# Shaping a nanobody against a Microviridae nonstructural protein

An arginine, long and positively charged, sits on a helix of our target, a nonstructural protein from Microviridae sp. The site around it takes in helices, short stretches of strand and a loop near the start of the chain. The binder is a 122-residue nanobody. Every structure and outcome here is a computer prediction, and nothing has been measured in an assay.

Target sequence: MGVHAPSSSIKGHNMTNQMYSIYDEIIQTYNLPFTAINDADAMRMFYNASLNEDTTLHKSPTDFTLYYVAEYNSDTGSYNNITPPKQIIKLTSLNQQNQINE

Starting nanobody: QVQLQESGGGLVQAGGSLRLSCAVSGSTVSDYDVGWYRQAPGKQREFVASILSDGLILYRDSVKGRFTISRDNAKNTVYLQMNSLKPEDTAVYYCNAVLWEDPEDGRYTNYWGQGTQVTVSS

Structure prediction before any mutation:
Amino acid sequence: MGVHAPSSSIKGHNMTNQMYSIYDEIIQTYNLPFTAINDADAMRMFYNASLNEDTTLHKSPTDFTLYYVAEYNSDTGSYNNITPPKQIIKLTSLNQQNQINE
Amino acid sequence: QVQLQESGGGLVQAGGSLRLSCAVSGSTVSDYDVGWYRQAPGKQREFVASILSDGLILYRDSVKGRFTISRDNAKNTVYLQMNSLKPEDTAVYYCNAVLWEDPEDGRYTNYWGQGTQVTVSS
């Protein structure tokens, strides 16, 4: 991810290179990873998945935490693991953040 | 052409407040997912807060309750109100704006500002 001065606008046609997973604290298992362009995008996907009332994400939000688990290089097809996985946010924290802000 | 201009950084004592602004020019701010990231020297850039085009608001855990992100469509500006500042909040704060052109194809336009320094003294 590019930084600082001088910073420029970047128009991207590339697929996302960051990989995230939802960790189930009860069965101690990471779900299949998914890609996102950045942490905010991953958090949006996590929150939206929890809105489905038929899922354990919705029914038991205390059990789930979003992690950043790997980078994927689309030029080479290779992965670079984030070791240990970086905790991004607990689902309960996302739900609390959005109860008032509309 | 779309550009982002951050402002509002500075030096403040611990416990103090600052309000960062991200003024968007060349496009309509409400079409974008707009957020703030920060980077301290020797550390990786980290997510702080975001307000998405549909109104969803996201915070990192460590700033929840102290920082408030908001959008003023009339001024085409996103704000980050930072209260109860701590020395560990010291960083360069960057505004980021993402326009999803074709989500099914993964196509997007991504813009970054130049950054504004926030320094919190103990």

Residues are numbered sequentially along each chain, without an antibody numbering scheme. At the start, the binder's CDR2 loop lies against target Arg44 and its helical neighbours, while CDR3 meets target Ile37 and the loop from Ser9 to His13. Each variant is made from, and compared with, the best design so far, called the parent.

## Leu56Phe + Tyr108Val

Q: Binder Leu56 packs against target Arg44, Tyr47 and Asn98, and binder Tyr108 against Ile37. What happens if the first grows and the second shrinks?

A: The pair is predicted to be neutral, so the parent stays. Phe56 keeps leucine's partners, while Val108 keeps Ile37 and adds packing and a backbone hydrogen bond with target Asn14. Elsewhere, binder Asp54 forms a salt bridge with Arg44, and binder Asn110 and Gln114 hydrogen-bond to target Gly12 and Ser8. The contacts do not explain why these additions bring no gain.

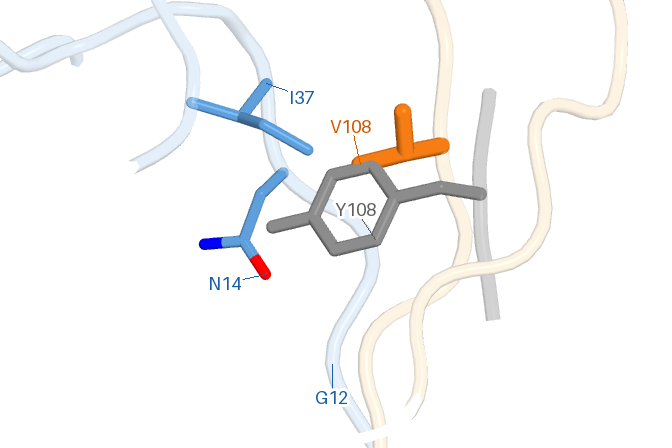
Tyr108Val near target Gly12, Asn14 and Ile37, with the old side chain gray, the new one orange and target residues blue. These views use one predicted model apiece and draw its polar contacts as dashes; a bond that most other predictions lack is treated as absent in the text.

## Leu56Gln

Q: Can polar glutamine take over binder Leu56's place against target Arg44, Tyr47 and Asn98?

A: The change is predicted to be strongly deleterious and is dropped. No reliable binding arrangement emerges. The tyrosine ring and the hydrocarbon stem of the arginine probably need a nonpolar partner.

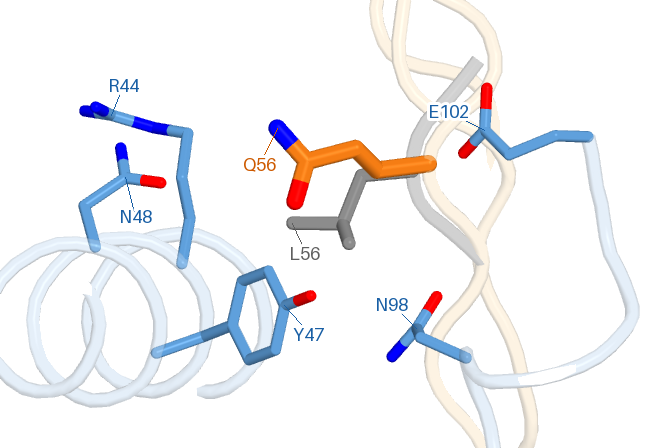
Leu56Gln, laid onto the parent's pose, near target Arg44, Tyr47 and Asn98.

## Tyr111Asn

Q: Binder Tyr111 rests on target Ser9. How does a small amide compare with the ring?

A: It is predicted to be neutral and is not kept. Asn111 still touches Ser9 and now hydrogen-bonds to it, which may make up for the lost ring surface.

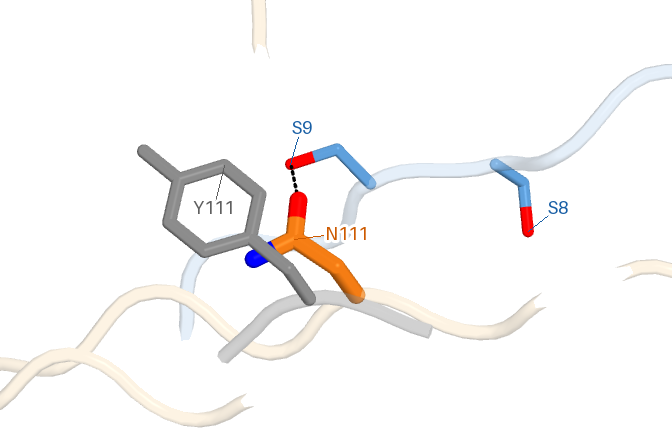
Tyr111Asn beside target Ser8 and Ser9.

## Leu56Phe + Asn110Met

Q: Binder Leu56 meets target Arg44, Tyr47 and Asn98, while binder Asn110 only grazes Ser9, Ile10 and Lys11. What do larger, nonpolar side chains do here?

A: Together they are predicted to be beneficial, and this variant becomes the parent. Phe56 holds the same partners, and the salt bridge from binder Asp54 to Arg44 reappears. Met110 packs on target Ile37 and makes a backbone hydrogen bond with Ile10. Covering the greasy Ile37 plausibly helps, but neither change is tested alone.

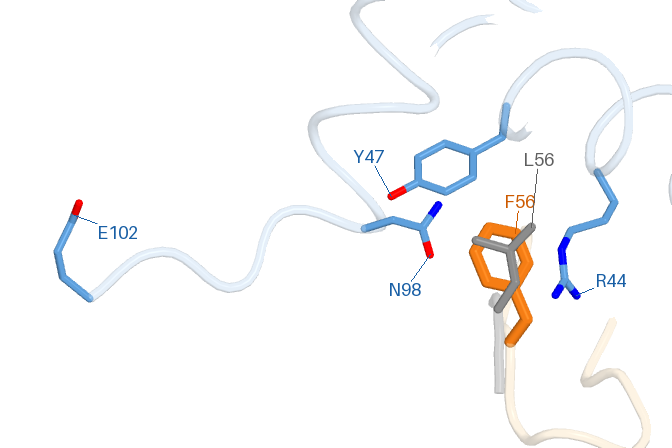
Leu56Phe among target Arg44, Tyr47 and Asn98.

## Asn96His + Glu104Tyr

Q: Binder Asn96 lightly touches target Asn38, and binder Glu104 has no lasting contact. What follows from putting rings at both?

A: The prediction is strongly deleterious, with no dependable pose, and both changes are discarded. Histidine may crowd Asn38, though Tyr104 could instead disturb the shape of CDR3.

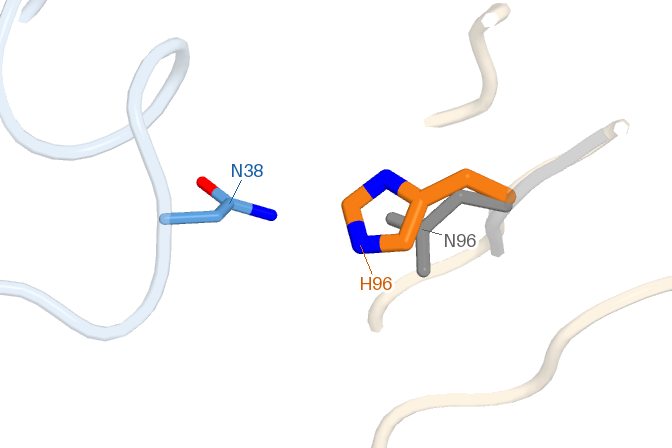
Asn96His, laid onto the parent's pose, next to target Asn38.

## Leu52Phe

Q: Binder Leu52 leans on target Arg44. What does phenylalanine make of that position?

A: This change is predicted to be beneficial and is carried forward. Phe52 keeps Arg44 and reaches target Ala40, while binder Leu58 now also packs on Arg44. The broad ring probably covers the helix more fully, using the room that alanine's tiny side chain leaves.

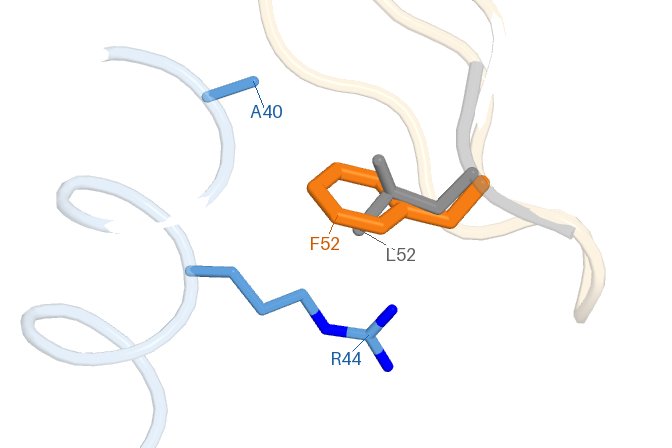
Leu52Phe against target Ala40 and Arg44.

## Gly55Ile + Met110Leu

Q: Binder Gly55 makes no steady contact, while binder Met110 packs on target Ile37 and bonds to the Ile10 backbone. How do branched side chains fare?

A: They are predicted to be deleterious, and the parent stands. Ile55 finds no partner, and Leu110 loses the backbone bond and merely brushes target His13 and Ile37. Binder Asp61 does gain contact with target Ile89. Leucine may lack methionine's reach, or replacing glycine may strain CDR2.

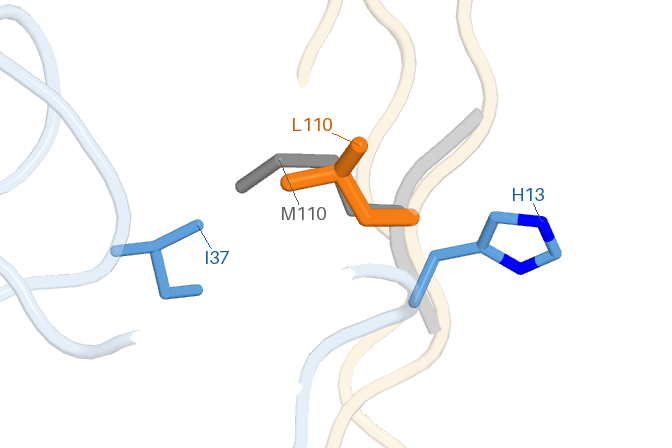
Met110Leu near target His13 and Ile37, with the parent laid onto the variant's pose.

## Thr109Glu

Q: Binder Thr109 skims target Ile10 and Lys11. What does a negative charge do beside that lysine?

A: Its effect is predicted to be neutral, so threonine stays. Glu109 packs on Lys11 without forming a salt bridge, perhaps because water already satisfies both charges.

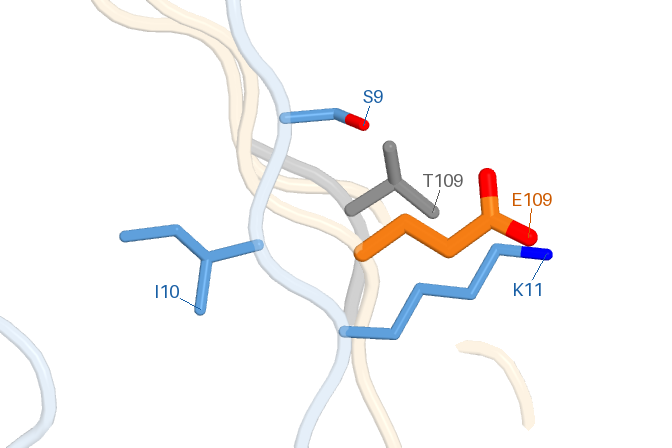
Thr109Glu beside target Ser9, Ile10 and Lys11.

## Ser50Tyr + Phe56Leu

Q: Binder Ser50 just reaches target Ala40, and binder Phe56 covers Arg44, Tyr47 and Asn98. What if bulk is added at 50 and trimmed at 56?

A: The combination is predicted to be strongly deleterious and is set aside. Tyr50 packs on Ala40, but Leu56 retains only Arg44. Since leucine also reaches Tyr47 and Asn98 in the starting design, the tyrosine may be wedging CDR2 away from the target.

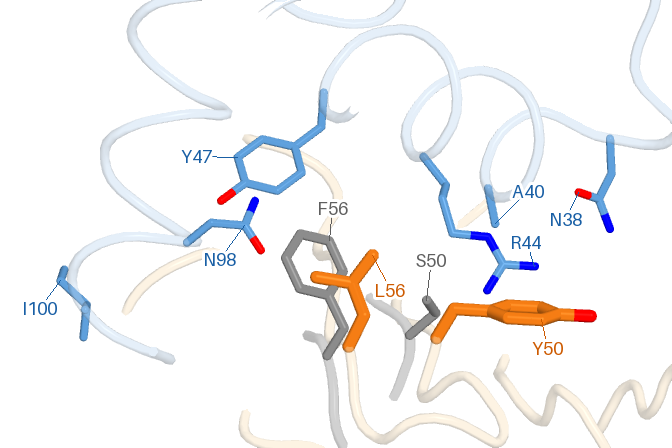
Ser50Tyr + Phe56Leu near target Ala40, Arg44, Tyr47 and Asn98.

## Asn96Leu + Val98Tyr

Q: Binder Asn96 sits at the edge of target Asn38, and binder Val98 packs on Ile37. How do leucine and tyrosine compare?

A: A strongly deleterious effect is predicted, and neither is kept. The model cannot place the binder with confidence. Tyrosine may be too large, and leucine cannot offer Asn38 a side-chain hydrogen bond. Both variants that replace Asn96 lose the pose, though each carries a second change.

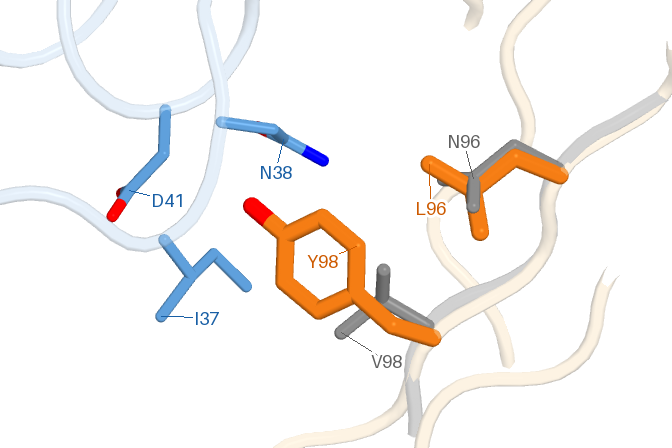
Asn96Leu + Val98Tyr, laid onto the parent's pose, near target Ile37, Asn38 and Asp41.

## Leu58Pro + Trp100Leu

Q: Binder Leu58 lies on target Met43 and Arg44, and binder Trp100 on Ile37. What comes of making both smaller?

A: The variant is predicted to be deleterious and is dropped. Pro58 keeps only Met43, Leu100 hardly reaches Ile37, and binder Met110 loses Ile37 too. Binder Phe52 and Phe56 pick up target Asp41 and Met43, respectively. Thinner cover over Ile37 is a likely cost, and proline may also distort the backbone.

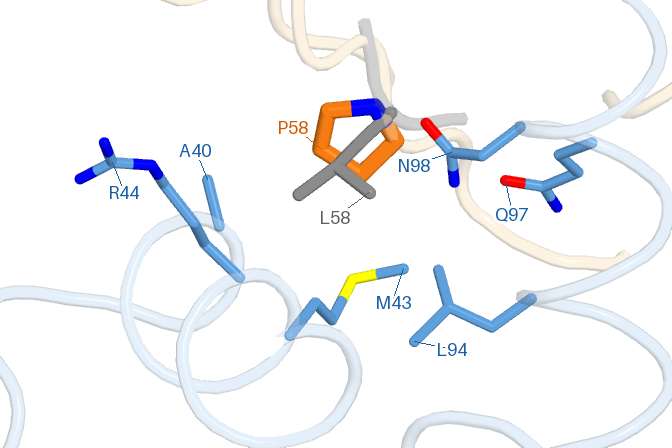
Leu58Pro near target Ala40, Met43 and Arg44.

## Ser50Met

Q: Binder Ser50 makes only glancing contact with target Ala40. What does flexible methionine do in its place?

A: Methionine is predicted to be deleterious, so serine remains. Met50 does pack on Ala40, but an added contact is not always a better fit. As the tyrosine variant also suggests, the space may suit only a small side chain.

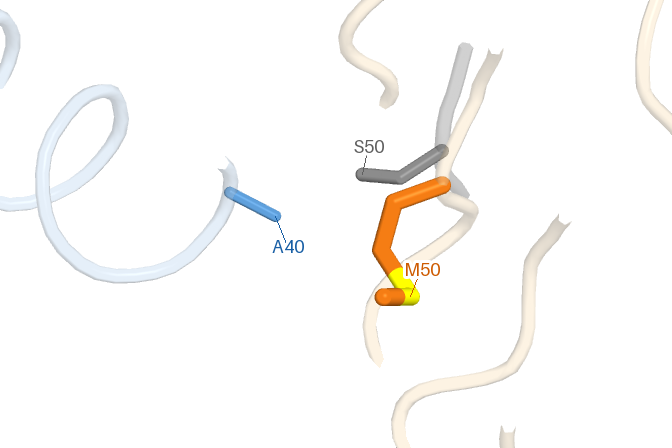
Ser50Met facing target Ala40.

## Phe52Tyr + Gly106Glu

Q: Binder Phe52 packs on target Ala40 and Arg44, and binder Gly106 grazes Asn14. What do a hydroxyl and an acid contribute?

A: These changes are predicted to be deleterious and are not retained. Tyr52 keeps its packing and hydrogen-bonds to the Ala40 backbone, while binder Leu58 trades Arg44 for target Leu94. Glu106 only brushes target Gly12, His13 and Asn14. The hydroxyl may shift the fit, or the acid may be unwelcome near target Asp41.

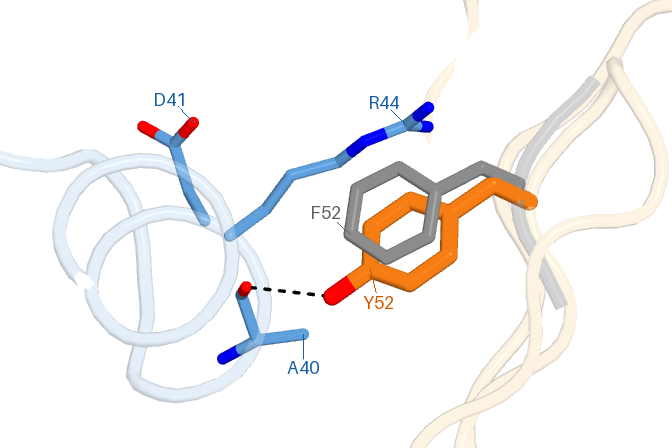
Phe52Tyr with target Ala40, Asp41 and Arg44.

## Leu58Ile + Val98Ile

Q: Binder Leu58 contacts target Met43 and Arg44, and binder Val98 contacts Ile37. How does isoleucine do at both?

A: Conservative as it looks, the pair is predicted to be deleterious, and the parent is unchanged. Both isoleucines keep the old partners, and Ile58 adds target Leu94. However, binder Tyr37 stops packing on target Asn38, and binder Met110 on target Ile37. The altered shapes may nudge these neighbours out of place.

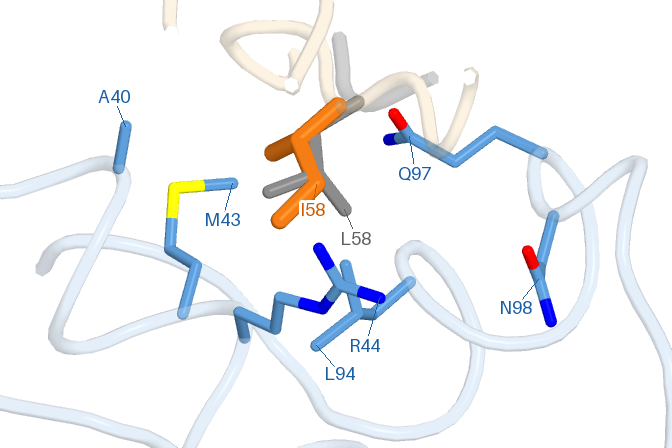
Leu58Ile near target Met43, Arg44 and Leu94.

## Gly106Arg + Tyr108Phe

Q: Binder Gly106 barely meets target Asn14. Binder Tyr108 now packs on Gly12 and Ile37 and bonds to the Gly12 backbone. What happens when one gains a positive charge and the other loses its hydroxyl?

A: The result is predicted to be beneficial, giving a new parent. Arg106 forms a salt bridge with target Asp41, and Phe108 packs on Asn14 and Ile37, leaving Gly12. The charge pairing is an appealing explanation, and fits the poorer variant with glutamate at 106, but Phe108 may share the credit.

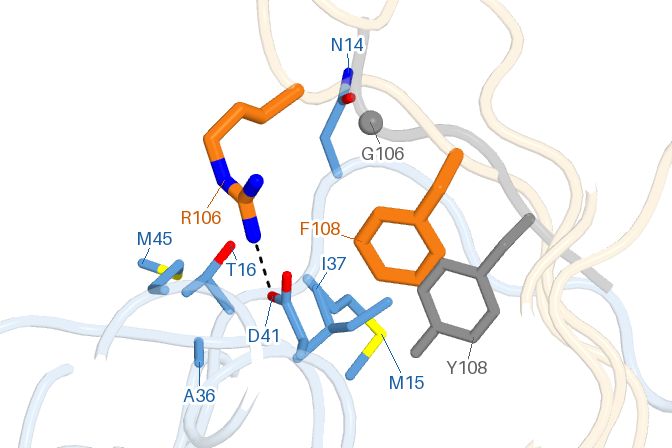
Gly106Arg + Tyr108Phe near target Asn14, Ile37 and Asp41.

## Arg107Leu + Thr109Ser

Q: Binder Arg107 rests against target His13, and binder Thr109 now against Lys11. What is the effect of smaller side chains?

A: They are predicted to be deleterious and are left behind. Leu107 has no steady partner, and Ser109 scarcely touches Lys11. CDR3 probably loses some of its hold on the target's loop.

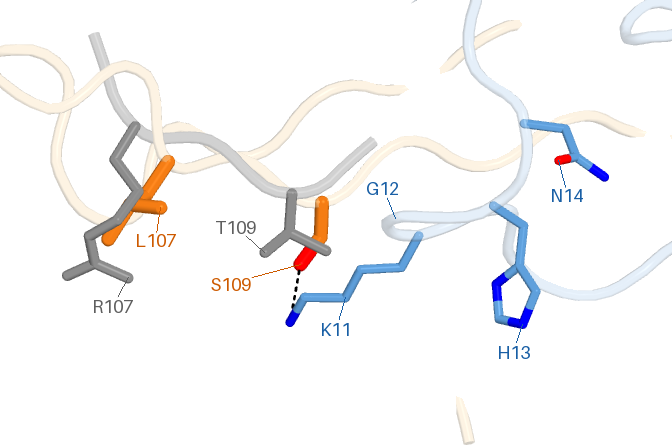
Arg107Leu + Thr109Ser along target Lys11, Gly12, His13 and Asn14.

## Tyr111Lys

Q: Binder Tyr111 now touches target Ser9 and Lys11. How does lysine compare?

A: The swap is predicted to be neutral, so tyrosine stays. Lys111 keeps only Ser9, while binder Tyr94 and Met110 gain packing on target Pro6 and Ile10. With asparagine also tolerated, this position seems undemanding.

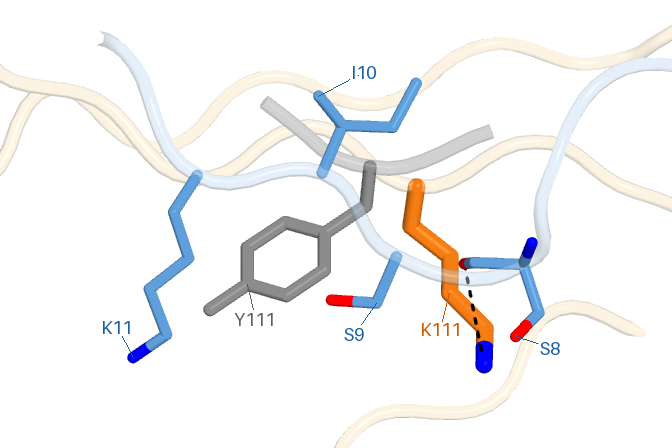
Tyr111Lys beside target Ser9, Ile10 and Lys11.

## Ser50Arg + Leu58Glu

Q: Binder Ser50 lies just within reach of target Ala40, and binder Leu58 packs on Met43 and Arg44. What do charges do here?

A: They are predicted to be strongly deleterious and are rejected. No trustworthy pose is found. Arginine probably overfills position 50, and glutamate would put a charge against nonpolar Met43.

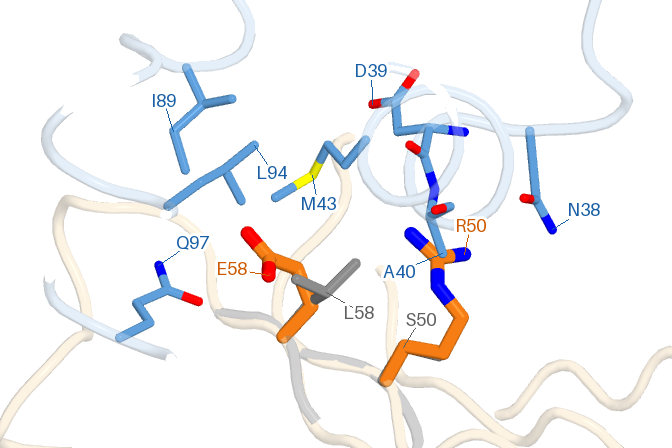
Ser50Arg + Leu58Glu, laid onto the parent's pose, near target Asp39, Ala40 and Met43.

## The resulting design

The best design carries Leu52Phe + Leu56Phe + Gly106Arg + Tyr108Phe + Asn110Met. It is predicted to be far better than the start, with a confidently modelled interface.

Final nanobody: QVQLQESGGGLVQAGGSLRLSCAVSGSTVSDYDVGWYRQAPGKQREFVASIFSDGFILYRDSVKGRFTISRDNAKNTVYLQMNSLKPEDTAVYYCNAVLWEDPEDRRFTMYWGQGTQVTVSS

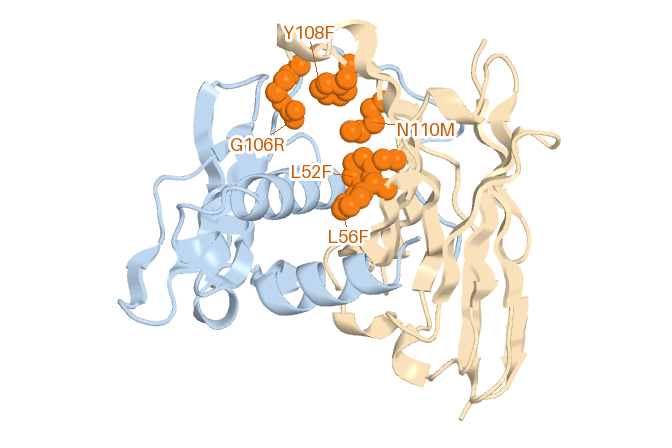
The final complex, with the target pale blue, the binder pale orange and the changed side chains as orange spheres.

## What this target wants

The predictions favor nonpolar cover around target Arg44: binder Phe52 toward Ala40, Phe56 toward Tyr47 and Asn98, and Leu58 toward Met43. They favor a second nonpolar cluster over target Ile37, made of binder Val98, Trp100, Phe108 and Met110.

Polar contacts complete the modelled interface. Binder Asp54 and Arg106 pair with the opposite charges of target Arg44 and Asp41, and binder Tyr37 and Asn96 hydrogen-bond to target Asn38. Binder Arg107 and Thr109 lie along the target's loop, where Met110 now bonds to the Gly12 backbone. Position 111 accepts varied side chains, and 109 tolerates glutamate.

The predictions argue most directly against glutamine at binder position 56 and bulk at 50. With less certainty, because the changes come in pairs, they discourage replacing Asn96 or Leu58, enlarging Val98, and shrinking Trp100 or Arg107.